# Editing a nanobody against a NIPSNAP family protein

A tryptophan on a helix is the landmark of this site on a NIPSNAP family protein from Roseibium. The surface around it mixes leucines and alanines with arginines, glutamines and an aspartate.

Target sequence: MLYDHRTYTCRPGTIKKHLKLYGEHGYDVQRKHLGQPVVYGAVESGNVNSYVHIWVYKDAADRAQRRAALGADPAWQAYLTKSADAAFLVSQVNQLMLPTAFFDPSET

Starting nanobody (VHH) sequence: EVQLVESGGGLVQTGDSLRLSCAASGSISNIKLAAWFRQAPGKQRELVARVQSDGSTKYADFAKVRFTISRDTAKQTVYLQMSSLRPEDTAVYYCAVIASDDWYWGQGTQVTVSS

A model of the two together, with the target as the first chain:
Amino acid sequence: MLYDHRTYTCRPGTIKKHLKLYGEHGYDVQRKHLGQPVVYGAVESGNVNSYVHIWVYKDAADRAQRRAALGADPAWQAYLTKSADAAFLVSQVNQLMLPTAFFDPSET
Amino acid sequence: EVQLVESGGGLVQTGDSLRLSCAASGSISNIKLAAWFRQAPGKQRELVARVQSDGSTKYADFAKVRFTISRDTAKQTVYLQMSSLRPEDTAVYYCAVIASDDWYWGQGTQVTVSS
Repeated sequence: MLYDHRTYTCRPGTIKKHLKLYGEHGYDVQRKHLGQPVVYGAVESGNVNSYVHIWVYKDAADRAQRRAALGADPAWQAYLTKSADAAFLVSQVNQLMLPTAFFDPSET
Repeated sequence: EVQLVESGGGLVQTGDSLRLSCAASGSISNIKLAAWFRQAPGKQRELVARVQSDGSTKYADFAKVRFTISRDTAKQTVYLQMSSLRPEDTAVYYCAVIASDDWYWGQGTQVTVSS
């Protein structure tokens, strides 16, 4: 199991517009290739201009293969172009994580 | 880890020209879109220009006349030619590309335009 924890930050006042753009043009194609995300949520307190999404893979090879398929999809490329033109997004950070021995994700 | 590296920034005078360059520190395949952004002191980052793999471009209104984005696909390099520079163009300029499935961001290069 390999988790990819991603934090994306938008310009102040634009996160709702950005998430609308993503929900309309990006979410379905990203799920098609990466599967159901573990978490997808807007930050409610703290840096409220950010959102967090977590994806799960079998291993690094699975992540590389599924992300390559996503990147080749014209619908995903079209979403990324719309995102670039809108310029809502100002940073992206990710952390690859391994599950701890005591954590069983099937129990939640 | 592949990183974008911007160069060509510096201190110039009003009316001068600069050419910014952006190159990858390693191999990046299938660049679909390249863009320049800028962030002036106390302001938010804004799009300056972008170019897609088919050659189509988009410019911010302030850049349409004075700036030209281009790319050299053989060298995997993105350029921003800036002419008739003004003090309000003073900012950190960031290169970004879309490759495969995500954005790759540079660390920025400072452009300072004095009167």

However plausible, the structures and binding effects described here are computed, not measured. Residues are numbered sequentially along each chain, not by an antibody scheme, and every edit is to the binder.

## 1. Ser100Asp

Ser100, in CDR3, only grazes target Gly71 and Trp76. Changing it to aspartate gives a predicted gain over the starting design, and the edit is carried forward. Asp100 makes no lasting contact, although binder Gln44 gains a hydrogen bond to the backbone of target Pro12. The local contacts do not explain the gain.

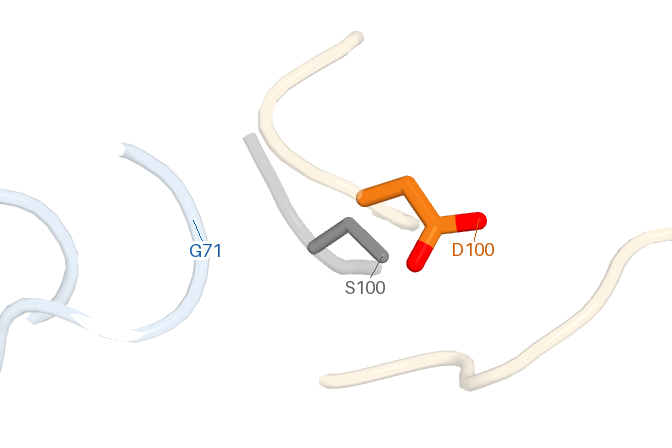
Ser100Asp near target Gly71, with the old side chain gray, the new one orange and the target blue. Here and below, any dashes link polar atoms that lie close in one sampled model; the discussion ignores those that don't recur across predictions.

## 2. Leu33Arg

Arginine replaces CDR1 Leu33, which rests against target Thr81 and Ala84. Predicted affinity is lower than for the best design so far, so leucine stays. Arg33 keeps Ala84 and forms a salt bridge with target Asp85, but it loses Thr81, and the binder framework loses contacts with target Arg11 and Ala87. The new charge pair apparently cannot make up for the disturbed packing.

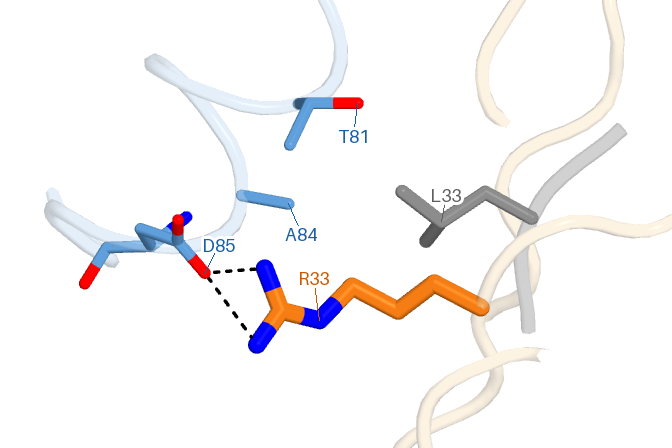
Leu33Arg with target Thr81, Ala84 and Asp85.

## 3. Asp102Ser

CDR3 Asp102 forms salt bridges with target Arg6 and Arg67 and a hydrogen bond with target Gln92. Serine here is expected to reduce affinity and is not kept. The hydrogen bond survives but both bridges go, suggesting that the two arginines favor a negative partner.

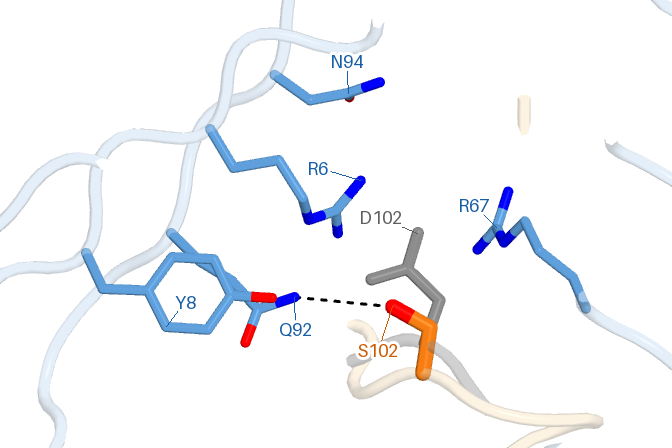
Asp102Ser with target Arg6, Arg67 and Gln92.

## 4. Trp103Tyr

Trp103 in CDR3 lies against target Ala84. Swapping it for tyrosine brings a large predicted loss, and tryptophan is retained. The variant cannot be placed on the target with confidence, so its contacts are unknown. A single ring may cover too little of the surface that tryptophan buries.

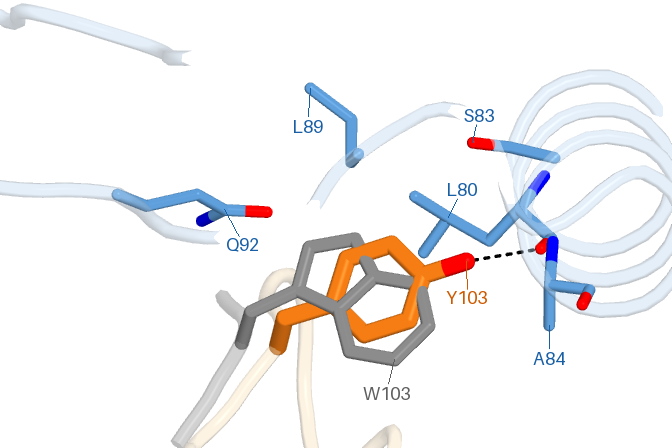
Trp103Tyr with target Leu80, Ala84, Leu89 and Gln92.

## 5. Arg50Tyr

In CDR2, Arg50 makes a salt bridge with target Asp85. Tyrosine in its place is predicted to diminish binding sharply, leaving the best design so far unchanged. Tyr50 touches target Ala84 and Asp85 and hydrogen-bonds to the latter, but a neutral hydroxyl seems a poor substitute for a positive charge.

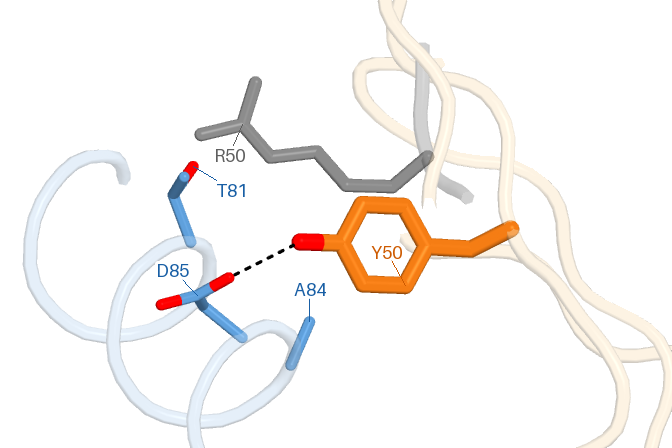
Arg50Tyr with target Thr81, Ala84 and Asp85.

## 6. Trp103Asn

This trial puts asparagine in place of Trp103, the CDR3 residue against target Ala84. Predicted affinity is far lower, and the edit is dropped. No reliable binding orientation emerges. With an aromatic and a small polar replacement both faring badly, the broad indole ring itself probably matters.

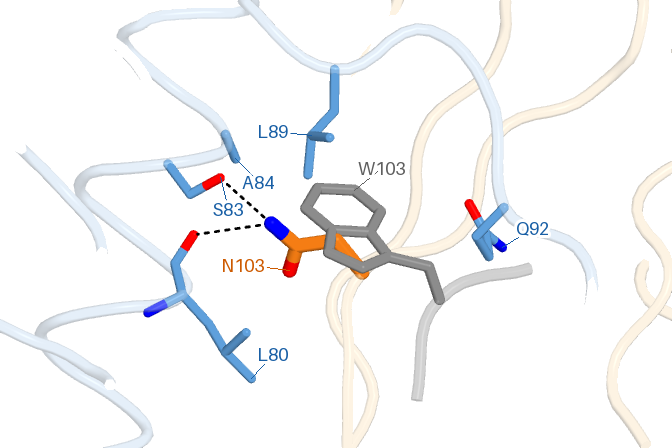
Trp103Asn with target Leu80, Ala84, Leu89 and Gln92.

## 7. Asn30Gly

Asn30 in CDR1, which has no stable contact with the target, becomes glycine. Predicted affinity is essentially unchanged, and asparagine stays. Gly30 makes no stable contact either, so this side chain likely contributes little to the interface.

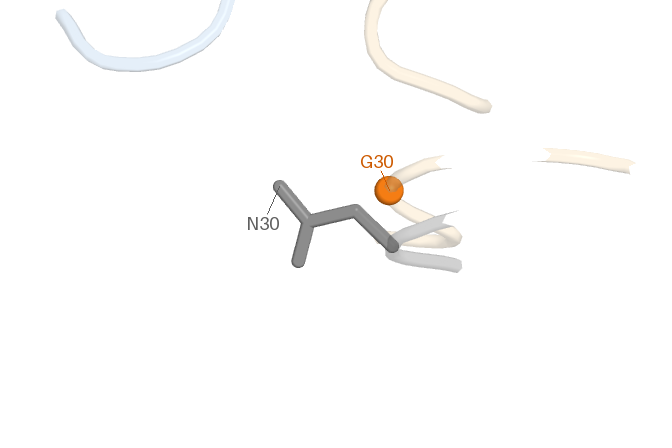
Asn30Gly, with no target residue near enough to draw.

## 8. Arg50Asp

The edit reverses the charge of Arg50, the CDR2 partner of target Asp85. The result is a predicted loss, so arginine remains. Asp50 does not engage the target, and contacts shift elsewhere: binder Leu33 leaves target Thr81, while binder Glu1 pairs with target Arg63. The missing Asp85 bridge is the likely cost, and the rearrangement may be why the loss is milder than with tyrosine.

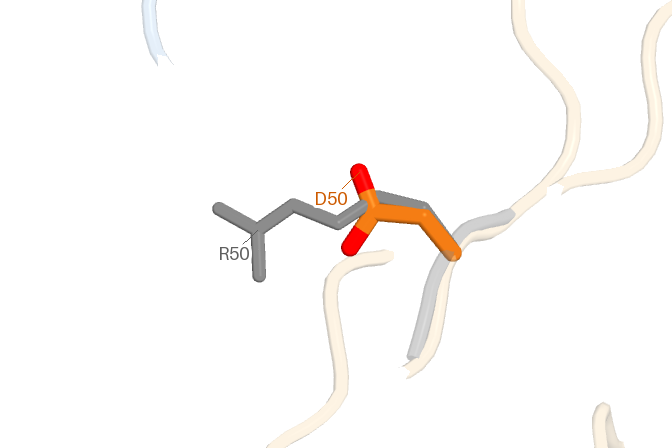
Arg50Asp, with the old binder laid onto the new pose and no target residue near enough to draw.

## 9. Asp101Leu

CDR3 Asp101 sits against target Arg67 and Leu70 and forms a salt bridge with that arginine. With leucine, predicted binding stays about level, and the edit is not adopted. Leu101 gives up the bridge but touches both residues and also target Trp76. Added nonpolar contact may roughly offset the lost charge pair.

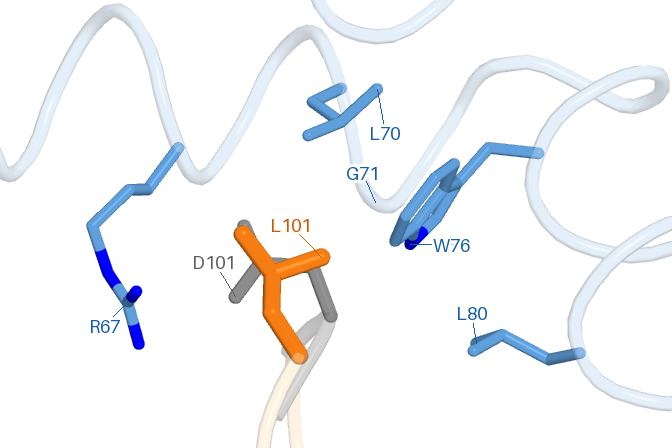
Asp101Leu with target Arg67, Leu70 and Trp76.

## 10. Leu33Ile

Leu33, on target Thr81 and Ala84, changes to its isomer isoleucine. This is expected to enhance affinity and joins Ser100Asp in the best design so far. Ile33 holds both contacts and adds target Leu80, while binder Lys32 now meets target Gly71 and Leu80. Branching closer to the backbone may seat CDR1 more snugly on the helical surface.

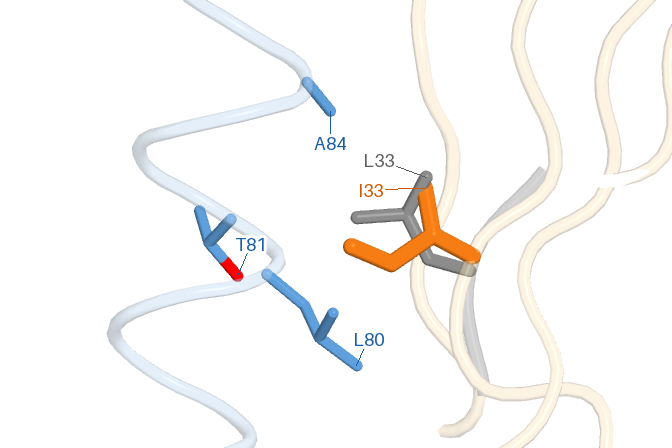
Leu33Ile with target Leu80, Thr81 and Ala84.

## 11. Lys32Phe

Phenylalanine replaces CDR1 Lys32, which leans on target Gly71 and Leu80. Predicted affinity is higher, and the edit is kept. Phe32 lies against target Gln77 and Leu80, and binder Gln52 picks up target Thr81. An aromatic ring probably covers the leucine better than a flexible, charged chain does.

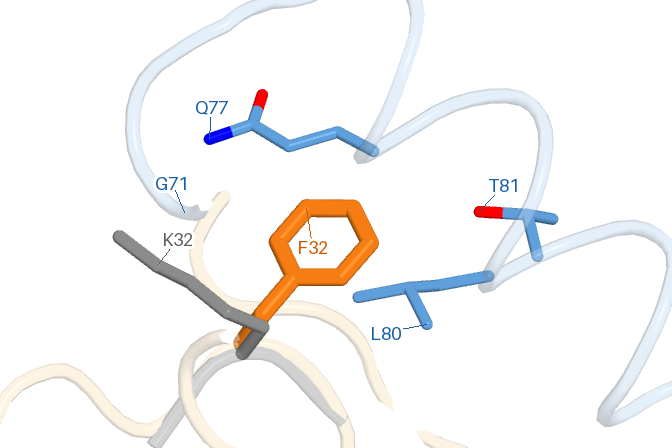
Lys32Phe with target Gly71, Gln77, Leu80 and Thr81.

## 12. Ile98Asp

Ile98 reaches target Leu80 from CDR3. Aspartate at this position is expected to reduce affinity greatly, so isoleucine stays. Asp98 still touches Leu80, while binder Trp103 loses target Leu89. The likely penalty is that a carboxylate pressed against leucine sheds water without gaining a polar partner.

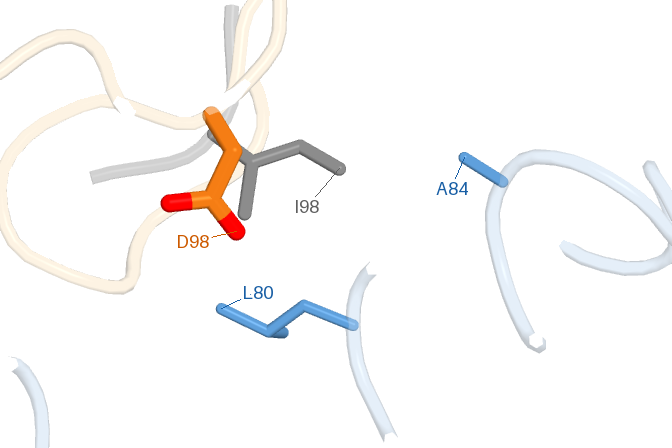
Ile98Asp with target Leu80 and Ala84.

## 13. Arg50Leu

Here Arg50, bridged to target Asp85, becomes a nonpolar leucine. A large predicted loss follows, and the edit is discarded. Leu50 only brushes target Ala84, and binder Gln52 loses target Thr81. Binder Leu47 comes against Asp85 but cannot balance its charge, which again points to the salt bridge.

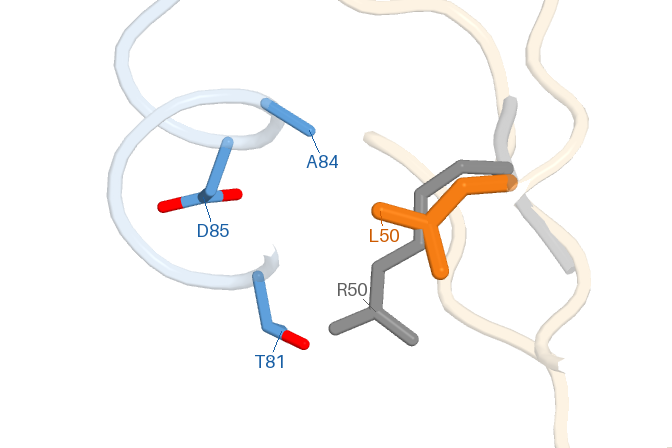
Arg50Leu with target Thr81, Ala84 and Asp85.

## 14. Asp101Ser

In the best design so far, Asp101 forms salt bridges with target Arg6 and Arg67, makes backbone hydrogen bonds with Arg6 and Tyr8, and touches Arg67, Leu70 and Trp76. Serine is predicted to boost binding and is carried forward. Ser101 rests on target Trp76 and hydrogen-bonds to it, giving up the other contacts. A small, neutral polar group may be cheaper to bury here than a charge, particularly as binder Asp102 already pairs with both arginines.

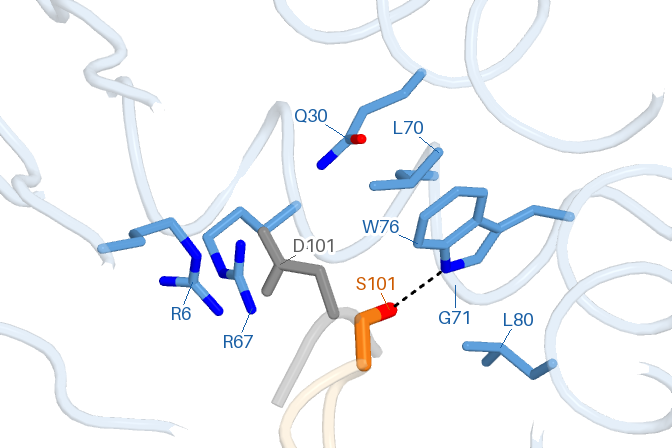
Asp101Ser with target Arg6, Arg67, Leu70 and Trp76.

## 15. Asp102Gly

Glycine removes the Asp102 side chain that links target Arg6, Arg67 and Gln92. Predicted affinity is much lower, and aspartate is retained. Gly102 scarcely reaches any of the three, and binder Gln44 and Arg45 lose hydrogen bonds to target Pro12 and Arg11. The loss of both charge and hydrogen bonding is the likely cause, perhaps compounded by a more flexible loop.

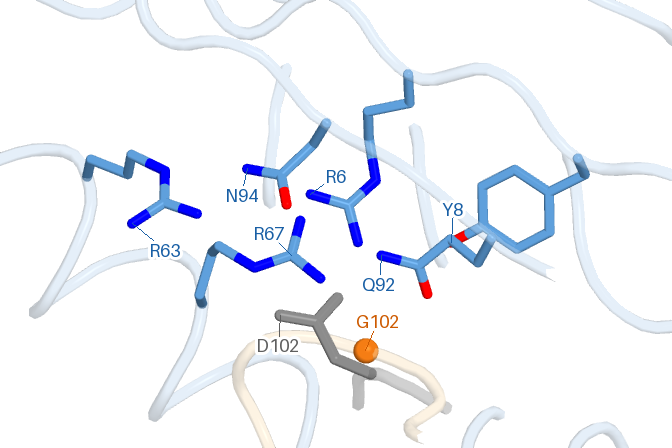
Asp102Gly with target Arg6, Arg67 and Gln92.

## 16. Asp102His

Histidine takes the place of Asp102 beside the two target arginines and Gln92. The edit is predicted to diminish binding and is set aside. His102 hydrogen-bonds to target Arg6 and Gln92 but forms no salt bridge. As with serine, polar contacts seem to replace only part of what the carboxylate provides.

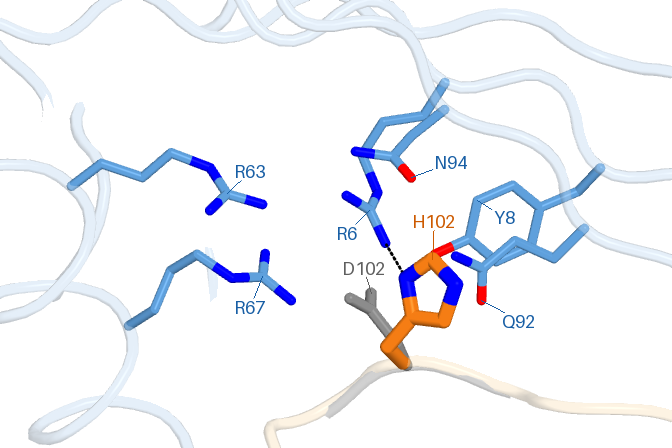
Asp102His with target Arg6, Arg67 and Gln92.

## 17. Asp102Tyr

Asp102, with its two salt bridges and its hydrogen bond to target Gln92, now becomes tyrosine. The predicted loss is large, and the best design so far stands. Tyr102 merely lies against Gln92. Across this position, replacements that keep the Gln92 hydrogen bond lose less than those that do not, suggesting that it counts alongside the charge.

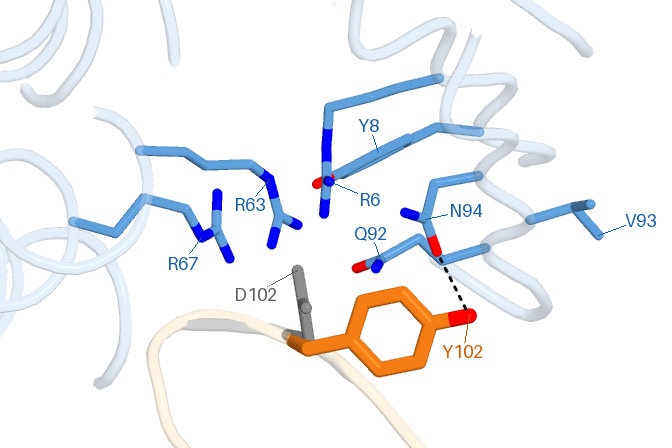
Asp102Tyr with target Arg6, Arg67, Gln92 and Asn94.

## 18. Ser101Tyr

Ser101, which touches and hydrogen-bonds to target Trp76, is enlarged to tyrosine. This is expected to reduce affinity steeply, so serine stays. Tyr101 hydrogen-bonds to target Asp4 and Tyr57 and presses on target Arg6, Leu34, Arg67, Leu70 and Trp76, while binder Asp100 loses a backbone hydrogen bond to Arg67. The many new contacts may reflect crowding that displaces CDR3.

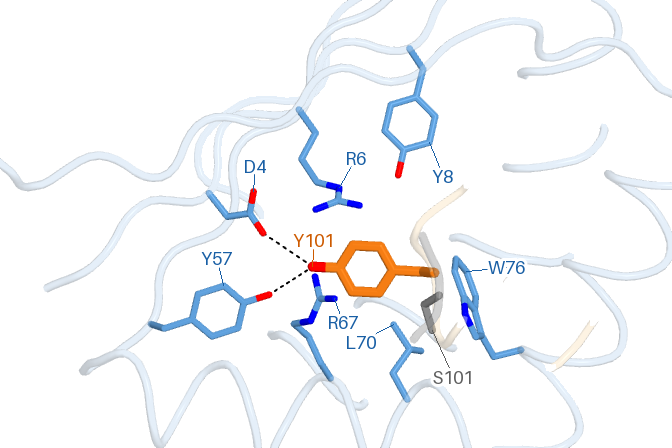
Ser101Tyr with target Asp4, Arg6, Tyr57, Arg67 and Trp76.

## 19. Arg50Tyr

Tyrosine again replaces Arg50, still paired with target Asp85, this time in a binder carrying Phe32, Ile33 and Ser101. Predicted affinity is far lower, and arginine is kept. No dependable model of the complex results, so there are no new contacts to interpret. The intervening edits do not appear to make the salt bridge dispensable.

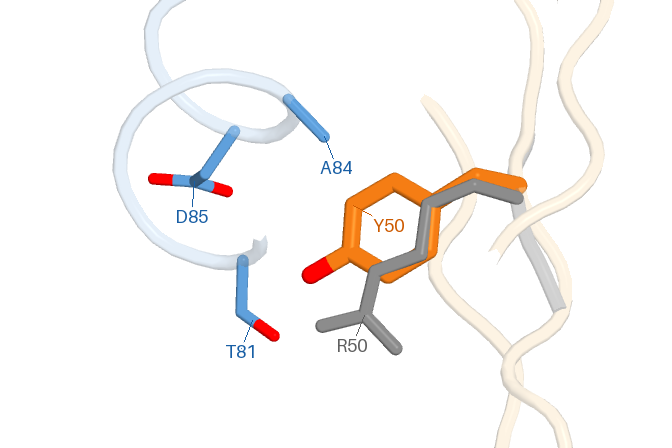
Arg50Tyr with target Thr81, Ala84 and Asp85.

## The final design

The overall best design comes from trial 14 and carries Lys32Phe/Leu33Ile/Ser100Asp/Asp101Ser. Its predicted affinity is far higher than that of the starting design, and its interface is modelled with confidence.

Final sequence: EVQLVESGGGLVQTGDSLRLSCAASGSISNIFIAAWFRQAPGKQRELVARVQSDGSTKYADFAKVRFTISRDTAKQTVYLQMSSLRPEDTAVYYCAVIADSDWYWGQGTQVTVSS

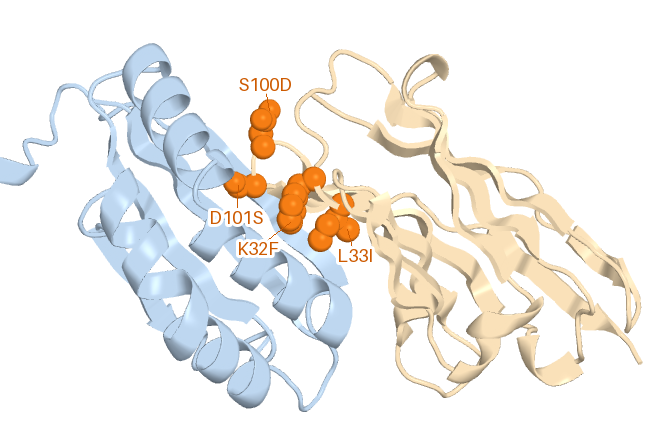
The final complex, with the target pale blue, the binder pale orange and the side chains that differ from the start as orange spheres.

## What this target wants from a binder

The predictions favor two charged anchors on the binder: arginine at position 50 for target Asp85, and aspartate at 102 for target Arg6, Arg67 and Gln92. Every replacement tried at either gives a predicted loss, even when it offers hydrogen bonds.

Along the target helix from Gln77 to Ala84, they favor nonpolar side chains: phenylalanine at binder position 32, isoleucine at 33 and 98, and tryptophan at 103, which also reaches target Leu89 and Gln92. A small polar serine at 101 suits target Trp76. Aspartate is preferred to serine at 100, though its only final contact is a backbone hydrogen bond to target Arg67. Binder framework residues Phe37, Gln44, Arg45 and Trp105 extend the interface, but no trial tests them.

The predictions argue against charge at 33 or 98, a smaller residue at 103, a bulky ring at 101, and trading either charged anchor for extra packing.